Nanobody substitutions at an acidic site on a YCII-related protein

The site poses a problem of mixed chemistry: several glutamates lie beside leucine and valine side chains, so a binder must cover nonpolar surface while accommodating negative charge. The target is a YCII-related domain-containing protein from Actinomycetes, and the binder is a nanobody. All structures and binding outcomes are computational estimates, and none has been measured.

Target sequence: MATFAVTYTYSDATTAGRDEHRPRHVEFLKSVFEEGLLVKSGPFGPEEAPGALLIIKGENKVEVETLMNRDPFHQNNLIDQREIRQWNIFFGADQN

Starting nanobody: QVQLVESGGGLVQPGGSLRLSCVASGFEFQKKQENWFRQAPGKEREFVAGVLLIIGLEYYADSVKGRFTVSRDDAKNTVYLQMNSLKPEDTGVYYCKRSDRGGGEDLWGQGTQVTVSS

Backbone model:
């Protein structure tokens, strides 16, 4: 089981679409959490470029990509850029 | 005691088919992820296919997409791997693995041999 950093970059052009689809996006994230795969997620702060960070567990990148393709934000072309990178935790791996 | 037992391996010619089964005994199947891996002699174990139980999502390594299908029967606590259009490079020992999200160790079956040879 590995950990992946998933980053979303949003454009202002998709703000209304993201607002419209947010309930289904949240339902998707709840399901990922119930699978035990969502560690943490949230939007970047208001002074940052619009986007989000999601910390996702998976066996491999194929699993995480396939899973995140189910995000309504992805399915409705509401994400300007998505990056999925394996994240090797040096500090904080053992904190509960 | 929880065990994973694979079955269905064998010798088959190129282009043939096999169906592997992975039975989990003595445990809850819900909230667990089950995956198939394979290992050729002298090589590292590699991911083949998997399924997420709650979401119902199947996912496959590029090398097997369109040829292999994973499915499950929750009533029998069984996951299947249907392997079609088999190639010599599919030869290896096939393992099922259950991942524990609650911090326990991963559980592996003992494996079943698949040999694709003319």
């Amino acid at each position: 089981m590995a950990t992946f950093a998933v980053t979303y970059t949003y454009s202002d052009a998709t703000t209304a679409g993201r607002d419209e689809h947010r309930p289904r996006h949240v339902e998707f994230l709840k399901s990922v959490f119930e699978e035990g795969l969502l560690v943490k997620s949230g939007p970047f702060g208001p002074e940052e470029a619009p986007g989000a960070l999601l910390i996702i567990k998976g066996e491999n990148k194929v699993e995480v990509e396939t899973l995140m393709n189910r995000d309504p934000f992805h399915q409705n072309n509401l994400i300007d850029q998505r990056e999925i990178r394996q994240w090797n935790i040096f500090f904080g791996a053992d904190q509960n | 005691q929880v065990q994973l037992v694979e079955s269905g391996g064998g010798l088959v010619q190129p282009g043939g088919s096999l169906r592997l089964s992975c039975v989990a005994s003595g445990f809850e199947f819900q909230k667990k992820q089950e995956n198939w891996f394979r290992q050729a002699p002298g090589k590292e174990r590699e991911f083949v296919a998997g399924v997420l139980l709650i979401i119902g999502l199947e996912y496959y390594a590029d090398s097997v997409k369109g040829r292999f299908t994973v499915s499950r029967d929750d009533a029998k606590n069984t996951v299947y791997l249907q392997m079609n259009s088999l190639k010599p490079e599919d030869t290896g020992v096939y393992y099922c693995k259950r991942s524990d999200r609650g911090g326990g160790e991963d559980l592996w079956g003992q494996g079943t041999q698949v040999t694709v040879s003319s």

Numbering is sequential along each chain and follows no antibody scheme. The target presents Ser31, Glu34, Glu35, Val62, Glu63, Thr66, Leu67 and Arg70 on helices, and Met1, Leu37, Glu59 and Asn60 on loops. Each design makes substitutions in the best binder so far, called the parent.

Design 1. Isoleucine 55 to proline accompanies tyrosine 59 to glycine, both in CDR2. Ile55 packs against target Ser31, Val32 and Glu35, with a backbone hydrogen bond to the last; Tyr59 contacts target Thr66 and hydrogen-bonds to Glu63. Predicted engagement fades sharply. No reliable pose emerges, plausibly because proline lacks a backbone NH and glycine removes the aromatic ring.

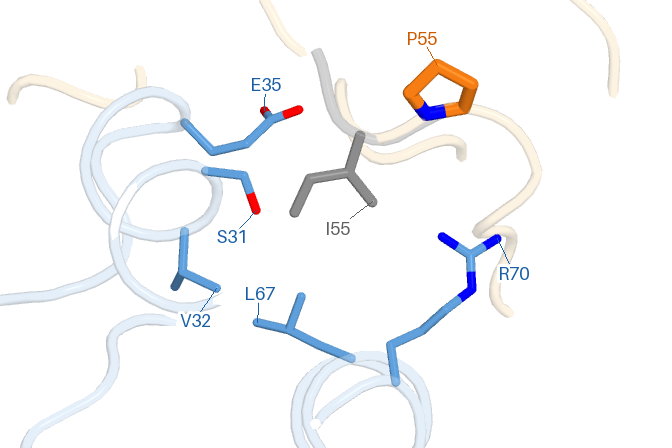
Isoleucine 55 to proline, overlaid on the parent's pose near target Ser31, Val32 and Glu35, with the old side chain gray, the new one orange and target residues blue. Only one of the repeated predictions is pictured each time, with dashes for its possible hydrogen bonds; the text follows the consensus of the predictions, so the two can differ.

Design 2. Asparagine 35 to tyrosine, in CDR1, joins isoleucine 55 to glutamine. Asn35 only grazes target Glu59, while Ile55 rests on the helix bearing target Glu35. The modelled effect is reduced engagement. The complex is uncertain; either a polar amide in a packing position or the added bulk of tyrosine could be responsible.

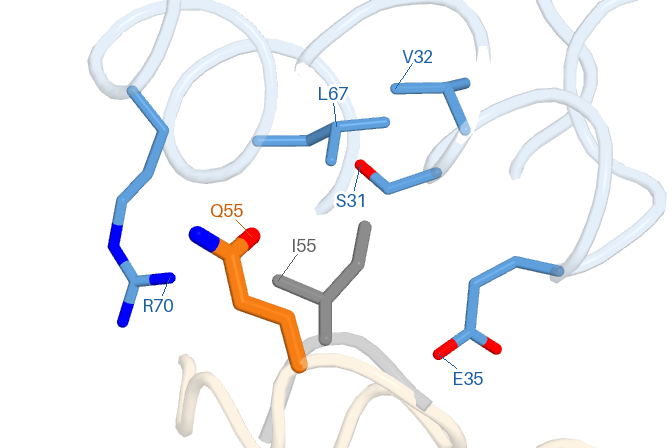
Isoleucine 55 to glutamine, overlaid on the parent's pose near target Ser31, Val32 and Glu35.

Design 3. Isoleucine 54 to glycine is paired with leucine 57 to valine, both in CDR2. Ile54 packs against target Glu34 and Glu35, and Leu57 against target Thr66, Leu67 and Arg70. According to the model, binding diminishes greatly. No dependable pose results. Glycine may strip away packing and loosen the loop, although the two effects cannot be separated.

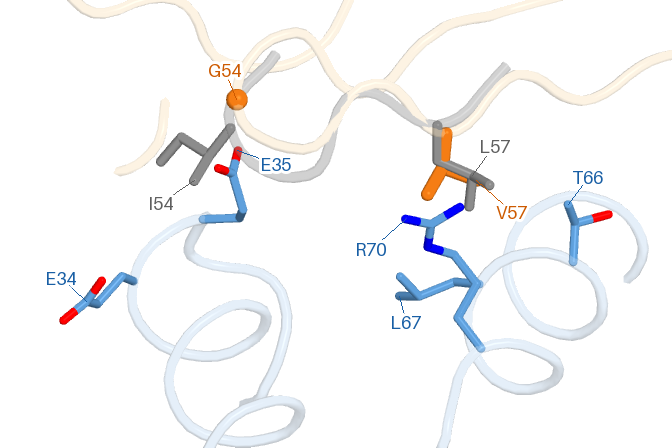
Isoleucine 54 to glycine and leucine 57 to valine, with target Glu34, Glu35, Thr66, Leu67 and Arg70.

Design 4. Leucine 53 to tryptophan, in CDR2, comes with aspartate 106 to phenylalanine, in CDR3. Leu53 hydrogen-bonds through its backbone to target Glu35, and Asp106 sits near the like-charged target Glu59. The pair appears neutral for predicted binding, and the parent stays. Trp53 only brushes that Glu35 and Phe106 makes no lasting contact, suggesting that neither ring finds useful surface.

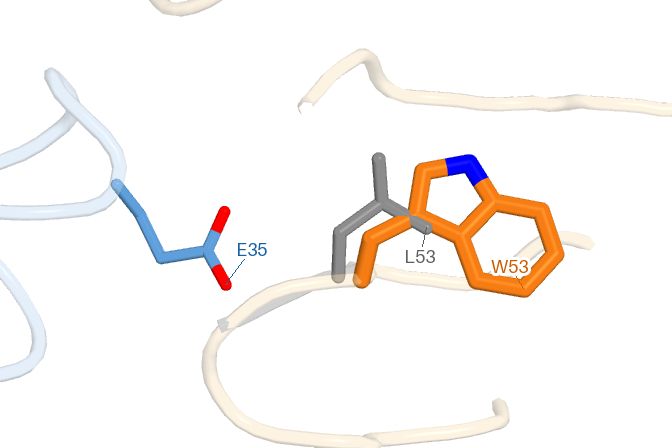
Leucine 53 to tryptophan, with target Glu35.

Design 5. Isoleucine 54 to lysine and tyrosine 59 to lysine replace residues that contact target Glu34 and Glu35, and target Glu63 and Thr66, respectively. The binder is predicted to be far less adherent. It has no well-defined pose. Positive charge near these glutamates is apparently insufficient, perhaps because lysine cannot replace the tyrosine's flat packing surface.

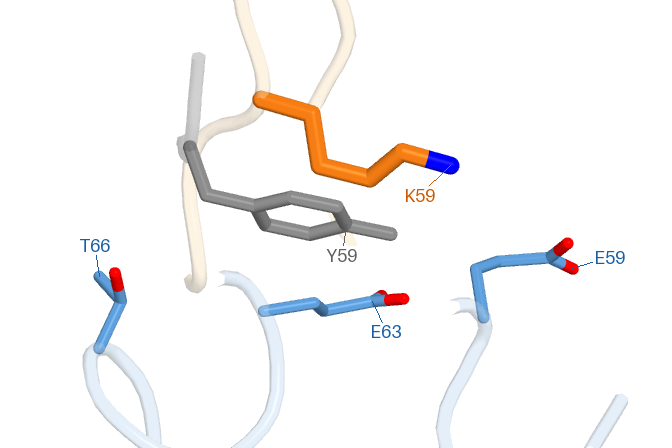
Tyrosine 59 to lysine, with target Glu59, Glu63 and Thr66.

Design 6. Isoleucine 54 to glutamate accompanies lysine 97 to tyrosine, in CDR3. Ile54 lies against target Glu34 and Glu35, and Lys97 forms a salt bridge with target Glu59. Computed engagement weakens. The binder cannot be placed reliably, which may reflect a new acid beside acids, the removal of a charge pair, or both.

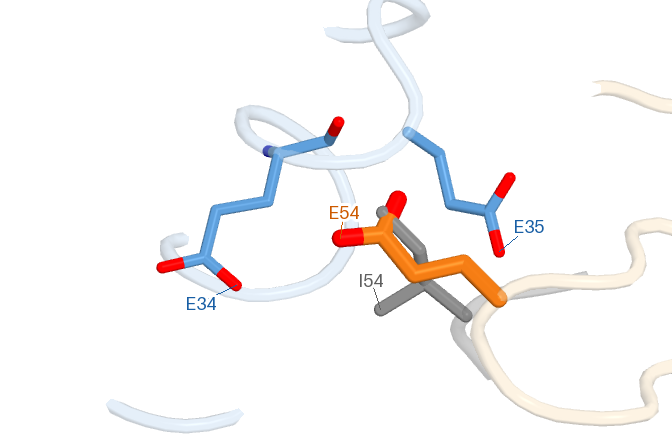
Isoleucine 54 to glutamate, overlaid on the parent's pose near target Glu34 and Glu35.

Design 7. Isoleucine 54 to arginine and isoleucine 55 to leucine alter adjacent residues that both pack against target Glu35 and hydrogen-bond to it through their backbones. The predicted effect is improved engagement, and this design becomes the parent. Arg54 packs against that glutamate and forms a salt bridge with it, while Leu55 keeps contact there and makes a backbone hydrogen bond to target Arg70. Binder Phe37 gains contact with target Glu59, and binder Tyr59 loses its hydrogen bond to target Glu63. Charge pairing alongside retained packing probably helps, but neither substitution is isolated.

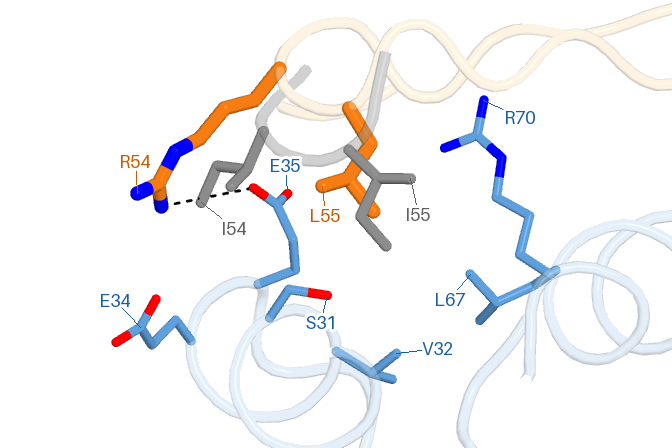
Isoleucine 54 to arginine and isoleucine 55 to leucine, with target Ser31, Glu34, Glu35 and Arg70.

Design 8. Leucine 57 to valine joins glutamate 58 to alanine, in CDR2. Leu57 covers target Thr66, Leu67 and Arg70, whereas Glu58 only skims that threonine. The model indicates much weaker binding. No trustworthy pose is found, and the existing contacts do little to explain so large a loss.

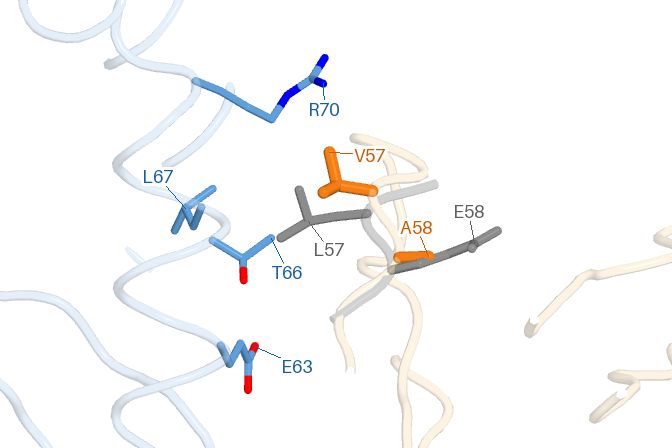
Leucine 57 to valine and glutamate 58 to alanine, with target Glu63, Thr66, Leu67 and Arg70.

Design 9. Lysine 32 to leucine, in CDR1, is combined with leucine 57 to valine. Lys32 has marginal contact with target Glu35, and Leu57 packs against target Thr66, Leu67 and Arg70. Predicted binding benefits greatly, making this the new parent. Leu32 reaches target Leu37, and Val57 retains all its predecessor's partners. Binder Leu52 and Tyr59 gain packing against target Leu67 and Val62, respectively, while binder Gln33 loses a hydrogen bond to target Glu63. Broader nonpolar contact is the likely reason. Valine also appears in designs 3 and 8, so its value seems to depend on the accompanying substitution.

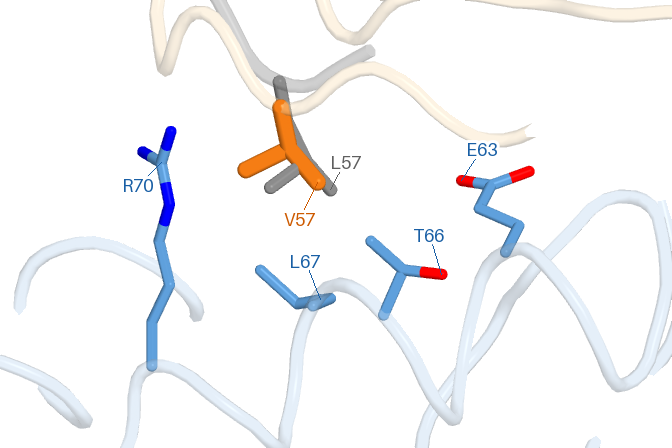
Leucine 57 to valine, with target Glu63, Thr66, Leu67 and Arg70.

Design 10. Glycine 56 to asparagine, in CDR2, accompanies glutamate 58 to alanine. The Gly56 backbone hydrogen-bonds to target Arg70, and Glu58 grazes target Thr66. The binder is expected to hold much less tightly. Asn56 and Ala58 only brush those partners. Binder Leu55 gains contact with target Ser31, but binder Leu32 and Tyr59 lose target Leu37 and Val62. Alanine 58 is shared with design 8, hinting at an indirect role for the glutamate.

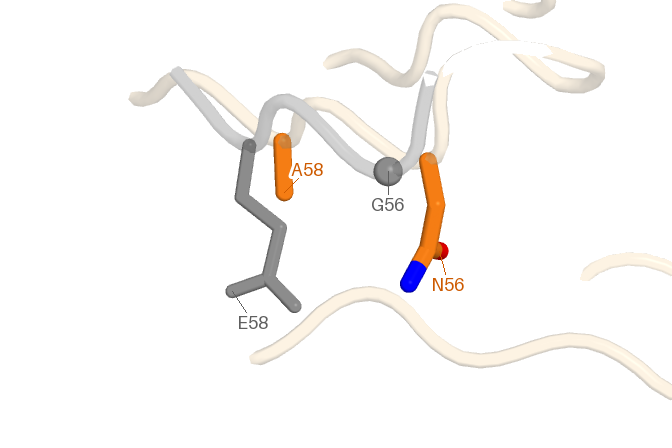
Glycine 56 to asparagine and glutamate 58 to alanine, with no target residue close enough to draw.

Design 11. Glutamine 33 to arginine and glutamate 34 to methionine both fall in CDR1. Gln33 lightly touches target Met1, Glu59 and Glu63; binder Glu34 has no persistent contact. Modelled engagement falls steeply. Arg33 packs against target Leu37, and Met34 remains uninvolved. Binder Ser99 gains a hydrogen bond to target Glu59, but binder Leu32 and Leu52 lose target Leu37 and Leu67, respectively. That lost packing may account for the decline.

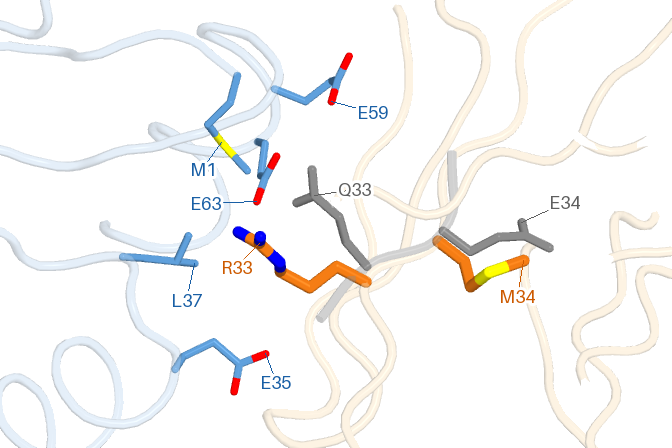
Glutamine 33 to arginine and glutamate 34 to methionine, with target Met1, Leu37, Glu59 and Glu63.

Design 12. Glycine 56 to asparagine is now paired with serine 99 to threonine, in CDR3. Gly56 hydrogen-bonds to target Arg70, while Ser99 has no stable contact in this parent. Predicted engagement is comparable, and the parent is retained. Asn56 only grazes that arginine, and Thr99 skims target Met1. The hydrogen bond therefore seems dispensable, pointing to alanine 58 as the likelier liability in design 10.

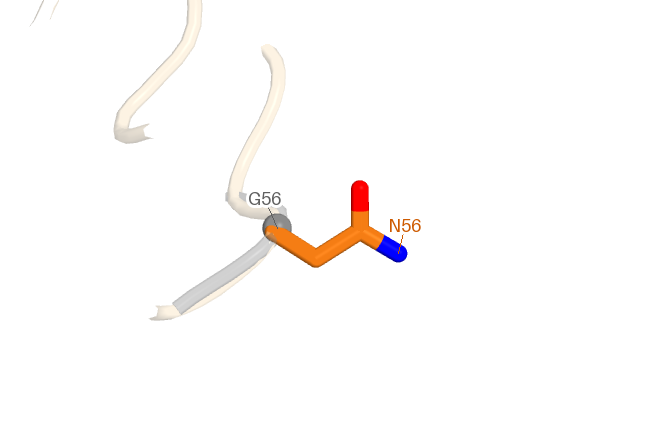
Glycine 56 to asparagine, with no target residue within drawing range.

Design 13. Glutamate 28 to isoleucine, in CDR1, joins glutamine 33 to arginine. Glu28 makes no lasting contact, and Gln33 brushes target Met1, Glu59 and Glu63. The model suggests essentially unchanged binding, so the parent stands. Ile28 stays clear, while Arg33 packs against target Glu59 and forms a salt bridge with Glu63. Binder Leu52 also gains contact with that Glu63, but binder Asn35 and Phe47 lose target Glu59 and Asn60. These changes may cancel. Arginine's tolerance here casts suspicion on methionine 34 in design 11.

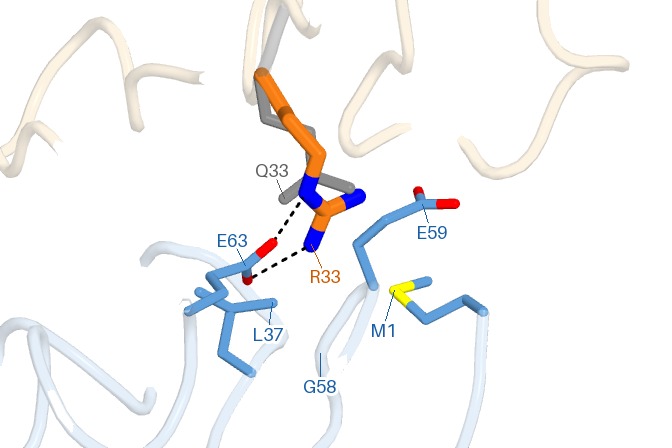
Glutamine 33 to arginine, with target Met1, Leu37, Glu59 and Glu63.

Design 14. Lysine 31 to proline, in CDR1, accompanies serine 99 to threonine. Neither original residue touches the target consistently. Computed binding suffers badly, and no credible pose remains. Because threonine is tolerated in design 12, proline is the likelier cause, possibly by distorting the loop next to binder Leu32.

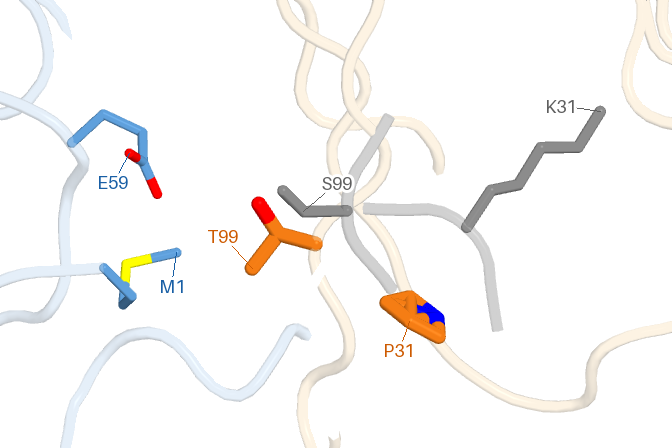
Lysine 31 to proline and serine 99 to threonine, with target Met1 and Glu59.

Design 15. Leucine 55 to phenylalanine comes with glycine 56 to tyrosine. Both original residues make backbone hydrogen bonds to target Arg70, and Leu55 also packs against target Glu35. The binder is predicted to adhere far more weakly. Its placement is unresolved; adjacent aromatic rings may crowd the turn between the target's helices.

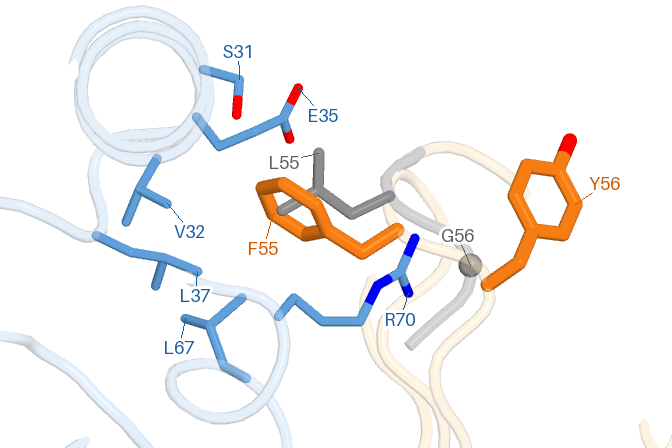
Leucine 55 to phenylalanine and glycine 56 to tyrosine, with target Ser31, Glu35, Leu67 and Arg70.

Design 16. Leucine 52 to alanine, in CDR2, joins tyrosine 59 to arginine. Leu52 packs against target Leu37 and Leu67. In this parent, Tyr59 covers target Val62, Glu63 and Thr66 and again hydrogen-bonds to the glutamate. Predicted engagement drops markedly. No convincing pose forms, probably because both substitutions give up packing that added charge cannot replace.

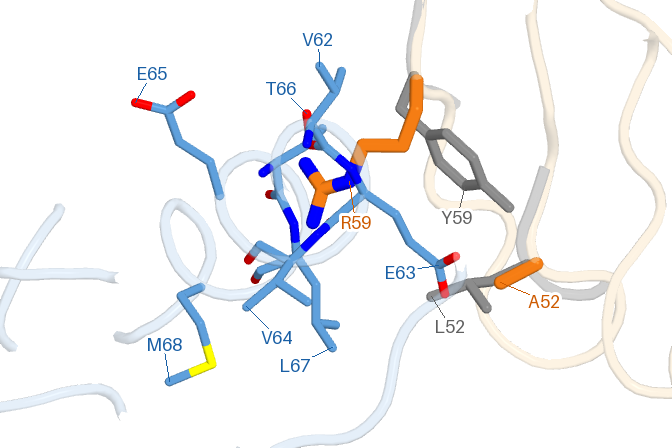
Leucine 52 to alanine and tyrosine 59 to arginine, overlaid on the parent's pose near target Val62, Glu63, Thr66 and Leu67.

Design 9 is the best overall, with a confidently modelled interface and far better predicted binding than the start. It carries lysine 32 to leucine, isoleucine 54 to arginine, isoleucine 55 to leucine and leucine 57 to valine.

Final nanobody: QVQLVESGGGLVQPGGSLRLSCVASGFEFQKLQENWFRQAPGKEREFVAGVLLRLGVEYYADSVKGRFTVSRDDAKNTVYLQMNSLKPEDTGVYYCKRSDRGGGEDLWGQGTQVTVSS

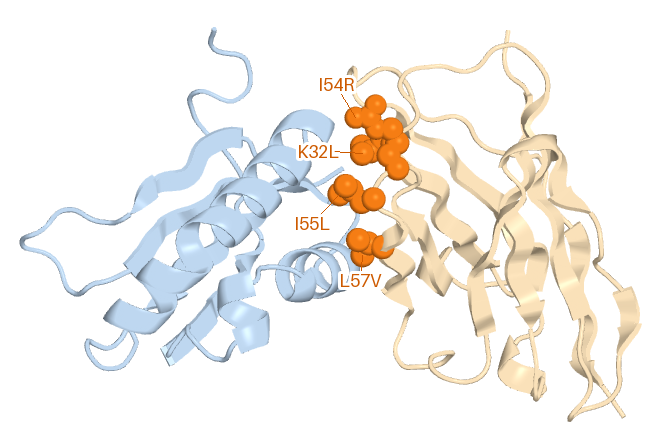
The final complex, with the target pale blue, the binder pale orange and side chains that differ from the start as orange spheres.

The predictions favor a nonpolar center flanked by specific charge pairs. Aliphatic binder residues Leu32, Leu52 and Val57 cover target Leu37 and Leu67, while binder Leu55 packs against target Glu35 and, with Gly56, offers backbone hydrogen bonds to target Arg70. Binder Tyr59 supplies a ring and hydroxyl for the helix around target Glu63. Binder Arg54 and Arg101 pair with target Glu35, and binder Lys97 with target Glu59. Binder Asn35 and Phe37 also pack against that Glu59, and binder Phe47 against target Asn60.

Because substitutions come in pairs, the cautions are inferences. In the binder, the predictions argue against replacing Tyr59, shrinking Leu52, putting glycine or an acid at 54, exchanging Lys97, placing proline at 31 or 55, or filling 55 and 56 with aromatic rings. They also favor keeping binder Glu34 and Glu58, although direct contacts do not explain why.